The target is a type II toxin-antitoxin system RelE/ParE family toxin from Actinomycetes, and the binder is a minibinder of 89 residues.

Target sequence: MSDQSYRIEVSGSAMRALSRLPEKMADAVLRFLDGPLTENPMRVTKPLGAELDSMRSGYVGIAYRVLVRIDEDKRVVQVMRIAHRADAYRPF

Starting binder sequence: MKKEELLKFIKKLEKIAKRLKKENAKSINPRITDFYIKQARRYIEFGDYDEAIEILKLLLKKLKNASSKEFLRRALREILKEIEEVEKE

Structure prediction before any mutation:
């Protein structure tokens, strides 16, 4: 019996960003996506405000952020952005 | 059908990724390649073929960069040509 894991969908832009990360960072991001984010996305992300108020941010190490939208009804997490913290919170 | 053709590409790329992993674990991280394959399959399942094609091209680039053997690089070039033809359909 699954513990009601979420499905992870990754946008094209987030896939491109992932492809450009150093291997160790890409691995760390994927461990986050496949583990904590899948198991309990609301617990492991923080809500964002202002222009990003429909989204939440997950932390991968000190430097990287994963911006997501969570659909509780469909149990889907859409990964919209994977970026360094310096650039992660720019408007879409 | 695009769906069946794209699934064939996934199988071909999956096979090459497994071969490259056996040859040099540091050049190919199976967690990363498995994730790309998983996402491509999901896009195909939902009928988002343009997104699936983009992911397959990203995976193909990673496999090509990891390949040192000419027959693998040639196989990857041929798969890319086939993907581009399906993209035009």
């Amino acid at each position: 019996m699954s513990d009601q894991s979420y499905r992870i969908e990754v946008s094209g832009s987030a896939m491109r960003a992932l492809s450009r990360l150093p291997e160790k960072m890409a691995d760390a991001v994927l461990r986050f996506l496949d583990g904590p984010l899948t198991e309990n996305p609301m617990r492991v992300t923080k809500p964002l405000g202002a222009e990003l108020d429909s989204m939440r941010s997950g932390y991968v190490g000190i430097a990287y952020r994963v911006l997501v939208r969570i659909d509780e009804d469909k149990r889907v997490v859409q990964v919209m952005r994977i970026a360094h913290r310096a650039d992660a919170y720019r408007p879409f | 059908m695009k769906k069946e053709e794209l699934l064939k590409f996934i199988k071909k790329l999956e096979k090459i990724a497994k071969r490259l992993k056996k040859e040099n674990a540091k050049s190919i991280n199976p967690r990363i390649t498995d994730f790309y394959i998983k996402q491509a399959r999901r896009y195909i399942e939902f009928g988002d073929y343009d997104e699936a094609i983009e992911i397959l091209k990203l995976l193909l680039k990673k496999l090509k960069n990891a390949s040192s053997k000419e027959f693998l690089r040639r196989a990857l070039r041929e798969i890319l040509k086939e993907i581009e033809e399906v993209e035009k359909e």

Every verdict on binding below comes from a computed estimate of the interface, and the structures are computed too; nothing here is measured.

## Trial 1: N29K

The first candidate carries the substitution N29K. In this model, N29K appears to leave the binder worse at binding the target, so the starting design remains the current lead. Binder N29 sits in the loop just before helix 2, where it hydrogen-bonds to target D27. The model does not place K29 with confidence, so no new contact can be read. Lysine's positive charge might be expected to suit the acidic D27, so charge alone does not explain the loss; the contacts leave the cause open.

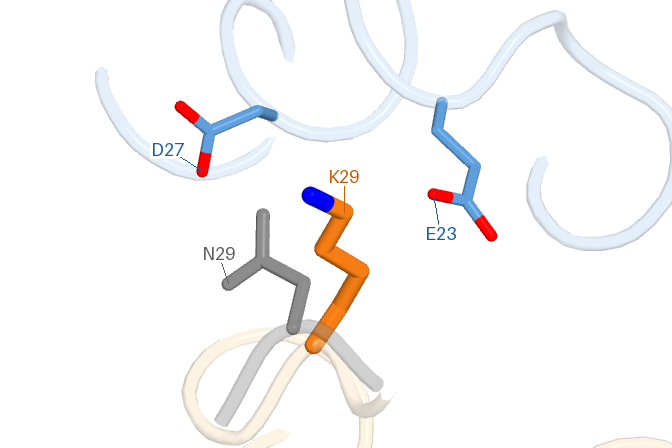
Close-up of N29K with target residues E23 and D27; the old side chain is gray, the new one orange and the target's residues blue. Here and below, any dashes link polar atoms that lie close in one sampled model; the description keeps to bonds found in a majority of the models.

## Trial 2: R31A

The next candidate carries R31A, at the start of helix 2. Our model suggests that R31A severely hinders recognition of the target, and the starting design stays in the lead. Binder R31 forms a salt bridge with target D27 and packs against D27, L30 and R31 of the target, although its charge also lies near that like-charged target arginine. A31 has no reliable modelled position. Alanine has neither the charge nor the reach of arginine, so the likely cost is the loss of the partner for D27.

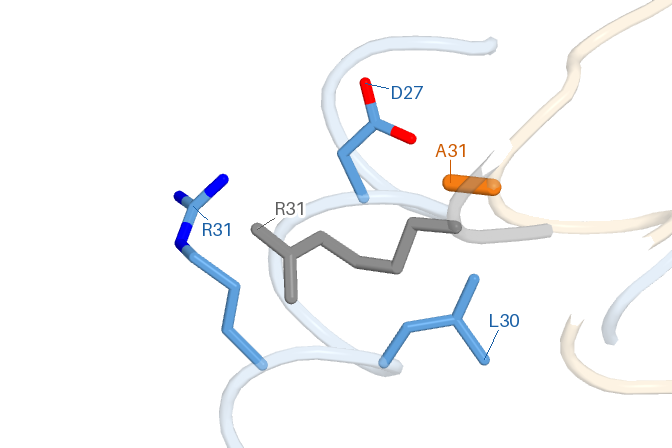
Close-up of R31A with target residues D27, L30 and R31.

## Trial 3: F35W

This candidate replaces one aromatic residue in helix 2 with another, F35W. With F35W in place, the binder is now predicted to bind the target less readily, and the lead is unchanged. Binder F35 lies in a hydrophobic patch made by target V10, M15, L18, L30 and L33. The modelled placement of W35 is too uncertain to show what replaces those contacts. Tryptophan is also aromatic but larger, so a plausible inference is that the patch accommodates phenylalanine's size better.

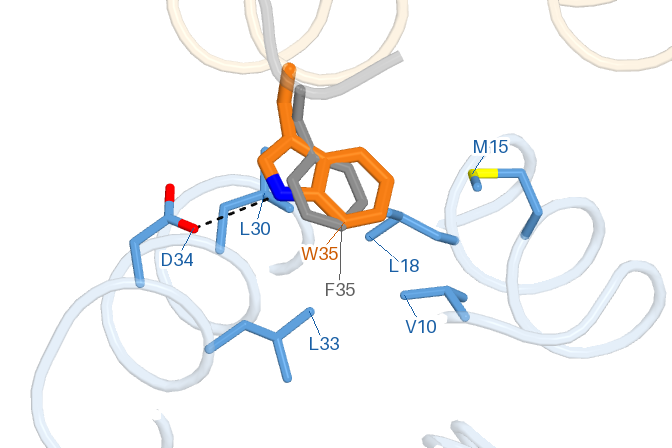
Close-up of F35W with target residues V10, M15, L18, L30, L33 and D34.

## Trial 4: E54D

The substitution here is E54D, in helix 3. Model output for E54D: severely impaired binding to the target. The starting design is kept. Binder E54 makes a salt bridge with target R16. Aspartate carries the same negative charge on a side chain one carbon shorter, but the model gives D54 no trustworthy position. The shorter reach may matter, yet the contacts do not explain why so conservative a change should cost so much.

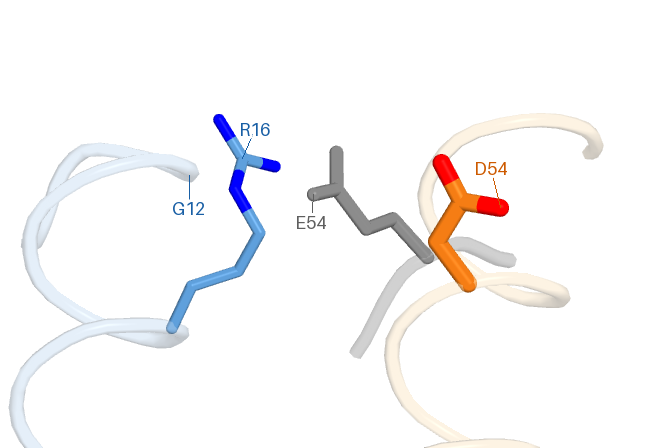
Close-up of E54D with target residues G12 and R16.

## Trial 5: Y36F and K62R

Two substitutions arrive together: Y36F in helix 2 and K62R in helix 3. The thing to know about Y36F with K62R is that the pair is predicted to strengthen the interaction with the target. Both are carried forward in the new current lead. Binder Y36 packs on target M15 and S19 and hydrogen-bonds to the backbone of S19; F36 keeps the packing and gives up the hydrogen bond. At position 62, lysine makes only marginal contact with target S19 and E23, whereas arginine forms a salt bridge with E23. Elsewhere, F35 loses its contact with target L33. The new salt bridge is a reasonable candidate for the gain, but the pair was tested as one, so neither substitution can be credited alone.

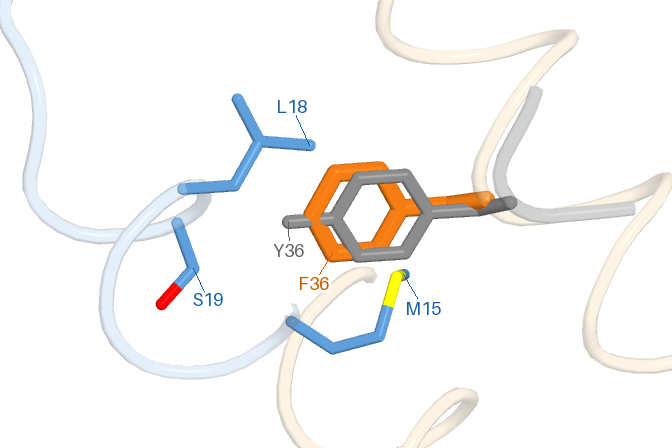
Close-up of Y36F with target residues M15, L18 and S19.

## Trial 6: Q39M

Built on that lead, this candidate carries Q39M in helix 2. In this model, Q39M appears to leave the binder no better or worse at binding the target, and Q39 is retained. Binder Q39 packs on target M15; M39 packs on M15 and also on V10. The model also shows a new salt bridge between binder K38 and target D34, and loses the packing of binder L58 on S19. A flexible hydrophobic side chain suits V10 and M15, but any benefit seems to be offset elsewhere.

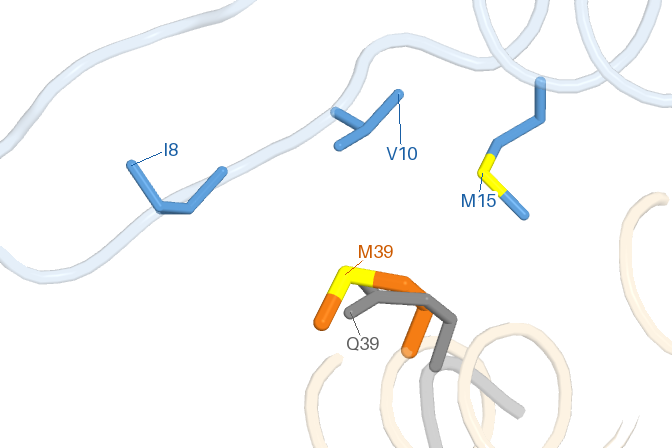
Close-up of Q39M with target residues I8, V10 and M15.

## Trial 7: I55E

The substitution is I55E, in helix 3. Our model suggests that I55E severely hinders recognition of the target, and the lead stands. Binder I55 packs its hydrophobic side chain on target M15. E55 cannot be placed with confidence, so its own contacts are unknown. The likely problem is polarity: glutamate brings a negative charge to a spot where isoleucine was meeting a hydrophobic methionine.

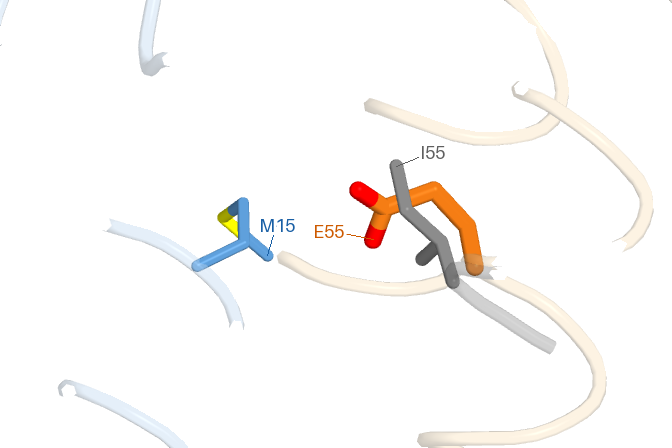
Close-up of I55E with target residue M15.

## Trial 8: F35V

Position 35 is revisited with F35V. With F35V in place, the binder is now predicted to bind the target far less readily, so F35 stays. In the current lead, binder F35 packs on target V10, M15, L18 and L30. V35 is hydrophobic too, but its modelled position is unreliable. Valine is much smaller and not aromatic, so it probably fills the patch poorly. Together with F35W, this suggests that hydrophobicity alone is not enough here: the larger and the smaller replacement are both predicted to lose ground.

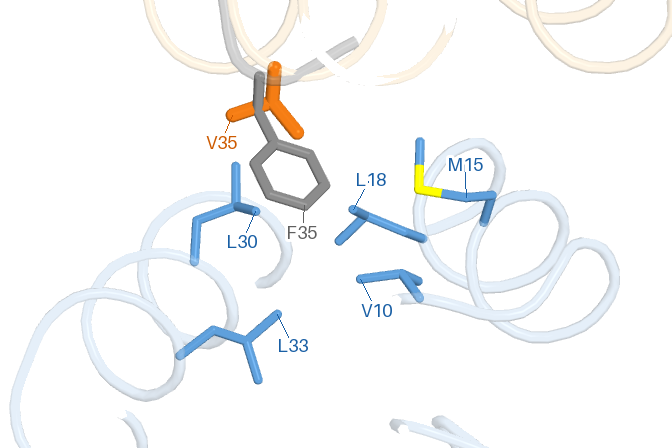
Close-up of F35V with target residues V10, M15, L18, L30 and L33.

## Trial 9: F35W and L58K

This candidate combines F35W in helix 2 with L58K in helix 3. Model output for F35W with L58K: severely impaired binding to the target. Neither is carried forward. Binder F35 covers V10, M15, L18 and L30 of the target, while binder L58 packs on R16 and S19. Neither new side chain has a dependable modelled position. Lysine would bring a positive charge close to the positively charged R16, which may add to the harm, but L58K is not tested alone and its share cannot be separated from that of F35W.

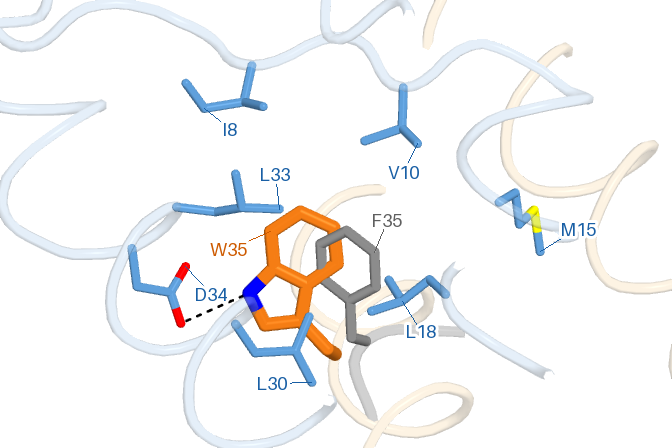
Close-up of F35W with target residues I8, V10, M15, L18, L30, L33 and D34.

## Trial 10: E51Q

The substitution is E51Q, in helix 3. The thing to know about E51Q is that it is predicted to strengthen the interaction with the target. It joins Y36F and K62R in the new current lead. Binder E51 has no lasting contact with the target, and Q51 only grazes G12. Elsewhere, the side chain of binder Q39 gains a hydrogen bond to the backbone of target V10. The change removes a negative charge while keeping a polar side chain, but these modest contact changes do not fully explain the gain.

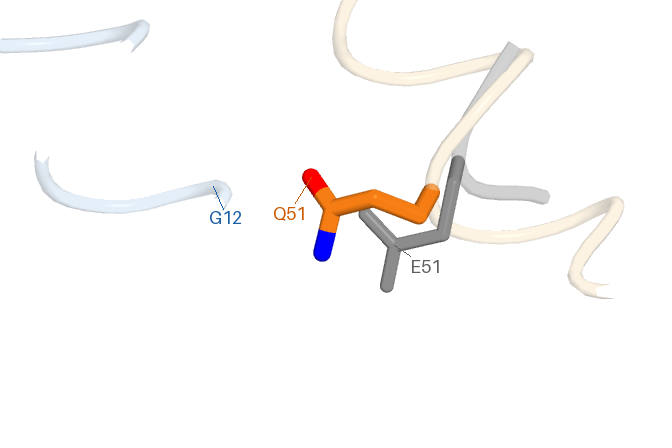
Close-up of E51Q with target residue G12.

## Trial 11: A66K

This candidate carries A66K, further along helix 3. In this model, A66K appears to leave the binder no better or worse at binding the target, and A66 is kept. Neither alanine nor lysine holds a stable contact with the target here. Away from the substitution, binder N29 exchanges its hydrogen bond to D27 for packing on E23, and binder R62 gains a hydrogen bond to the backbone of L21. A side chain that does not meet the target would be expected to have little direct effect.

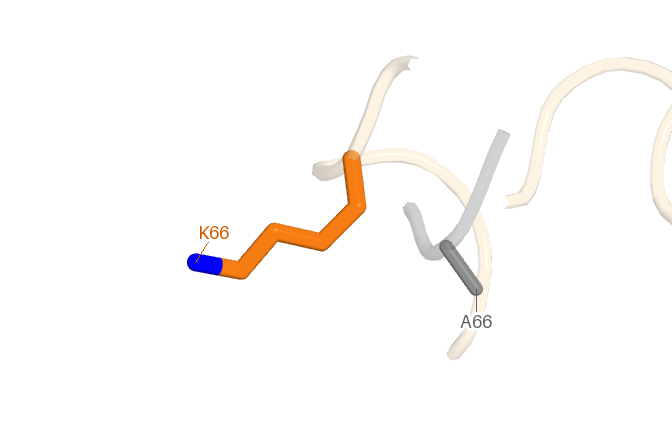
Close-up of A66K, with no target residue close enough to be drawn.

## Trial 12: Y43H

The substitution is Y43H, in helix 2. Our model suggests that Y43H does not noticeably affect recognition of the target, so the lead remains as it was. The side chain of binder Y43 hydrogen-bonds to the backbone of target V10, and H43 makes the same link. Other contacts shift: Q39 gains a hydrogen bond to the backbone of I8 and F46 packs on R7, while N29 loses its bond to D27 and D48 comes near the like-charged E9. Both side chains are polar aromatics, and the preserved hydrogen bond fits the even result.

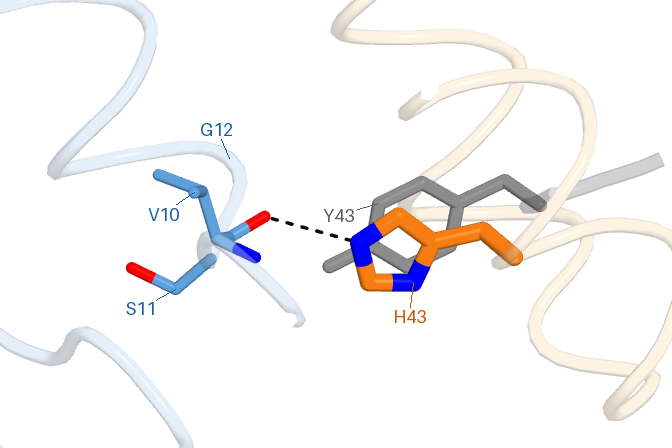
Close-up of Y43H with target residues V10, S11 and G12.

## Trial 13: E54R

Position 54 returns with E54R, which reverses the charge. With E54R in place, the binder is now predicted to bind the target less readily, and E54 is retained. Binder E54 forms a salt bridge with target R16; R54 settles into no lasting contact. The hydrogen bond from Q39 to the backbone of V10 is lost as well. Arginine facing arginine should repel rather than attract, which is the simplest reading of the decline.

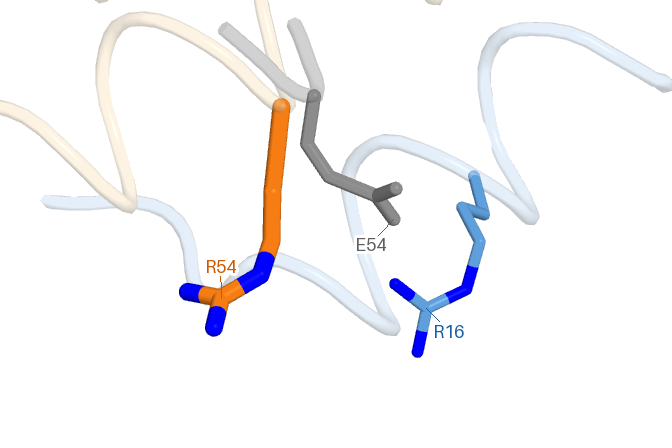
Close-up of E54R with target residue R16.

## Trial 14: R31V and F36R

Two helix 2 substitutions are made together: R31V and F36R. Model output for R31V with F36R: severely impaired binding to the target. The lead does not change. Binder R31 holds a salt bridge with target D27 and packs on L30 and R31, while binder F36 packs on M15, L18 and S19. Neither replacement is confidently positioned. The pair removes a positive charge opposite D27 and puts one where a hydrophobic ring had been; either could hurt, and this trial cannot apportion the damage.

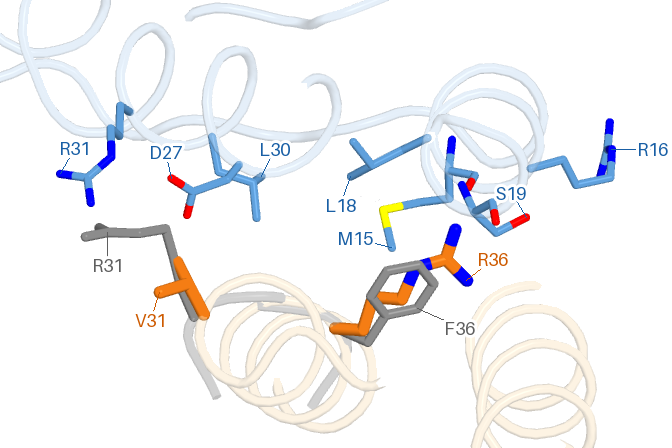
Close-up of R31V and F36R, laid onto the earlier design's pose, with target residues M15, R16, L18, S19, D27, L30 and R31.

## Trial 15: R42I

The substitution is R42I, in helix 2. The thing to know about R42I is that it is predicted to strengthen the interaction with the target. It is carried forward, joining Y36F, K62R and E51Q in the new current lead. Binder R42 packs on target R7 and hydrogen-bonds to the backbone of I8. I42 keeps the packing but cannot make that side-chain hydrogen bond; Q39 now makes one to the backbone of I8 instead. Removing a positive charge from beside the positively charged R7 may account for part of the gain.

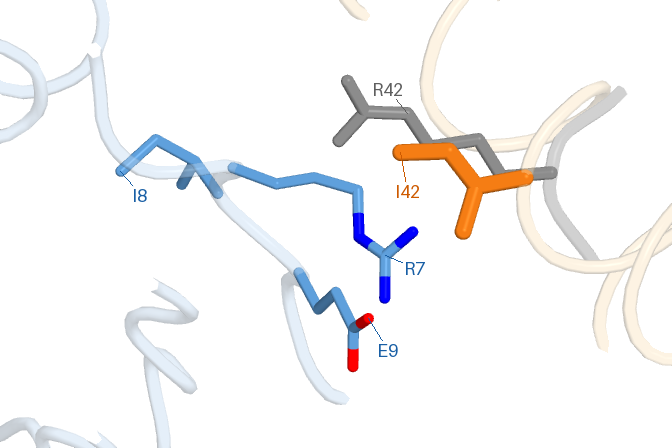
Close-up of R42I with target residues R7, I8 and E9.

## Trial 16: F36Y

This candidate carries F36Y, restoring the starting residue in the improved background. In this model, F36Y appears to leave the binder no better or worse at binding the target, and F36 stays in the lead. Binder F36 packs on target M15, L18 and S19, while Y36 is seen packing only on M15. Both side chains are aromatic, which may be why either is accepted. In this background, at least, removing the tyrosine hydroxyl is not a clear source of improvement.

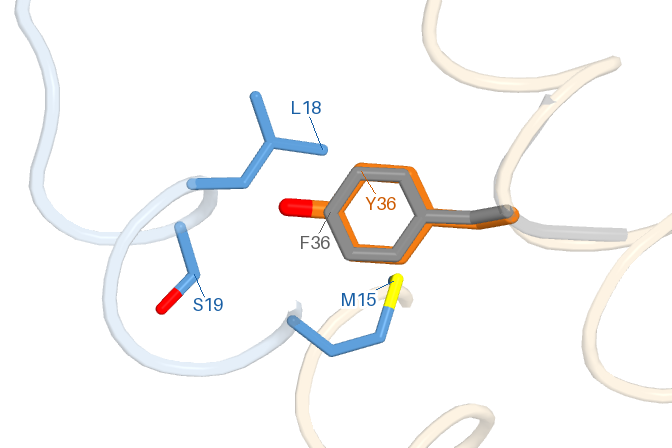
Close-up of F36Y with target residues M15, L18 and S19.

## Trial 17: N29S and K61N

Two substitutions are paired: N29S in the loop before helix 2 and K61N in helix 3. Our model suggests that N29S with K61N does not noticeably affect recognition of the target, so neither is adopted. Binder N29 hydrogen-bonds to target D27. S29 keeps that bond, packs on E23 and adds a hydrogen bond from its own backbone to E23. Position 61 has no stable target contact before or after. Serine, like asparagine, is small and polar, which is consistent with the retained bond, though the extra contacts bring no predicted benefit for the pair.

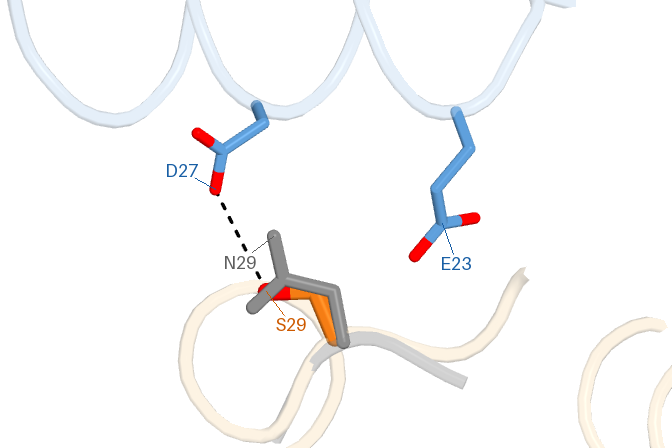
Close-up of N29S with target residues E23 and D27.

## Trial 18: E54D

E54D is tried again, now on the improved lead. With E54D in place, the binder is predicted to bind the target about as before, and E54 is kept. Binder E54 has its salt bridge with target R16, whereas the shorter D54 shows no lasting contact. The same substitution was predicted to be very damaging in the starting design. The other changes in the lead may make it more tolerant, but the contacts do not show how.

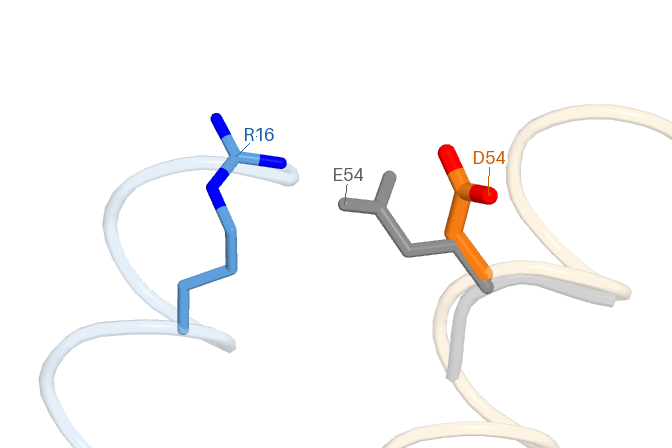
Close-up of E54D with target residue R16.

## The final design

The overall best candidate is the lead established by R42I. It carries Y36F, K62R, E51Q and R42I, and is predicted to bind far better than the starting design.

Final binder sequence: MKKEELLKFIKKLEKIAKRLKKENAKSINPRITDFFIKQARIYIEFGDYDQAIEILKLLLKRLKNASSKEFLRRALREILKEIEEVEKE

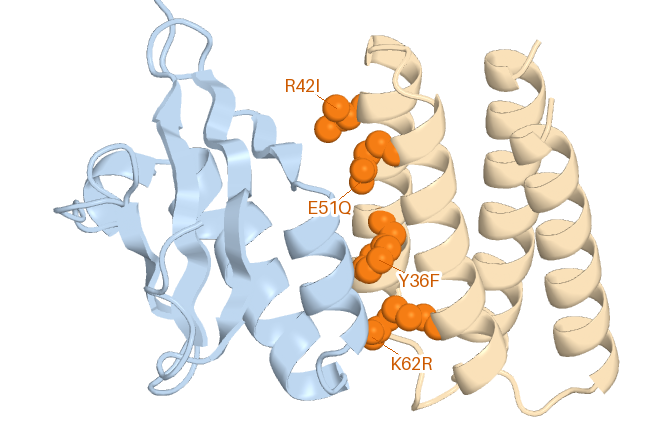
The whole final complex, with the target pale blue, the binder pale orange and the side chains that differ from the start shown as orange spheres.

## What this target wants from a binder

The predictions favor a hydrophobic core with well-matched charges around it. At the center is binder F35, against target V10, L18, L30 and L33: phenylalanine is favored over both tryptophan and valine. I55 supports it on M15, where an acidic side chain should be avoided. L58 packs nearby on M15, R16 and S19; lysine there looks risky, but was tried only alongside F35W. Position 36 accepts phenylalanine or tyrosine, while arginine there was tested only with R31V.

Around this core, charge matters. Binder R31 should keep its positive charge opposite D27; losing it to alanine is predicted to be very costly. Position 54 favors glutamate facing R16. Arginine is predicted to be worse, and aspartate ranges from very harmful to neutral depending on the background. Arginine at position 62 can pair with E23, though its benefit was never separated from that of Y36F. Beside R7, isoleucine at position 42 is favored over arginine.

Polar side chains serve the exposed backbone of the target's strand. Q39 can reach I8 and V10, although methionine is predicted to do as well there, and position 43 can hydrogen-bond to V10 as tyrosine or histidine. At position 29, asparagine is favored over lysine, and serine appears acceptable in the one pair that included it. Glutamine at position 51 is favored over glutamate for reasons the contacts leave unclear. Above all, the predictions advise against putting charge into the hydrophobic core, placing like charges face to face, or assuming that a substitution will behave the same way in every background.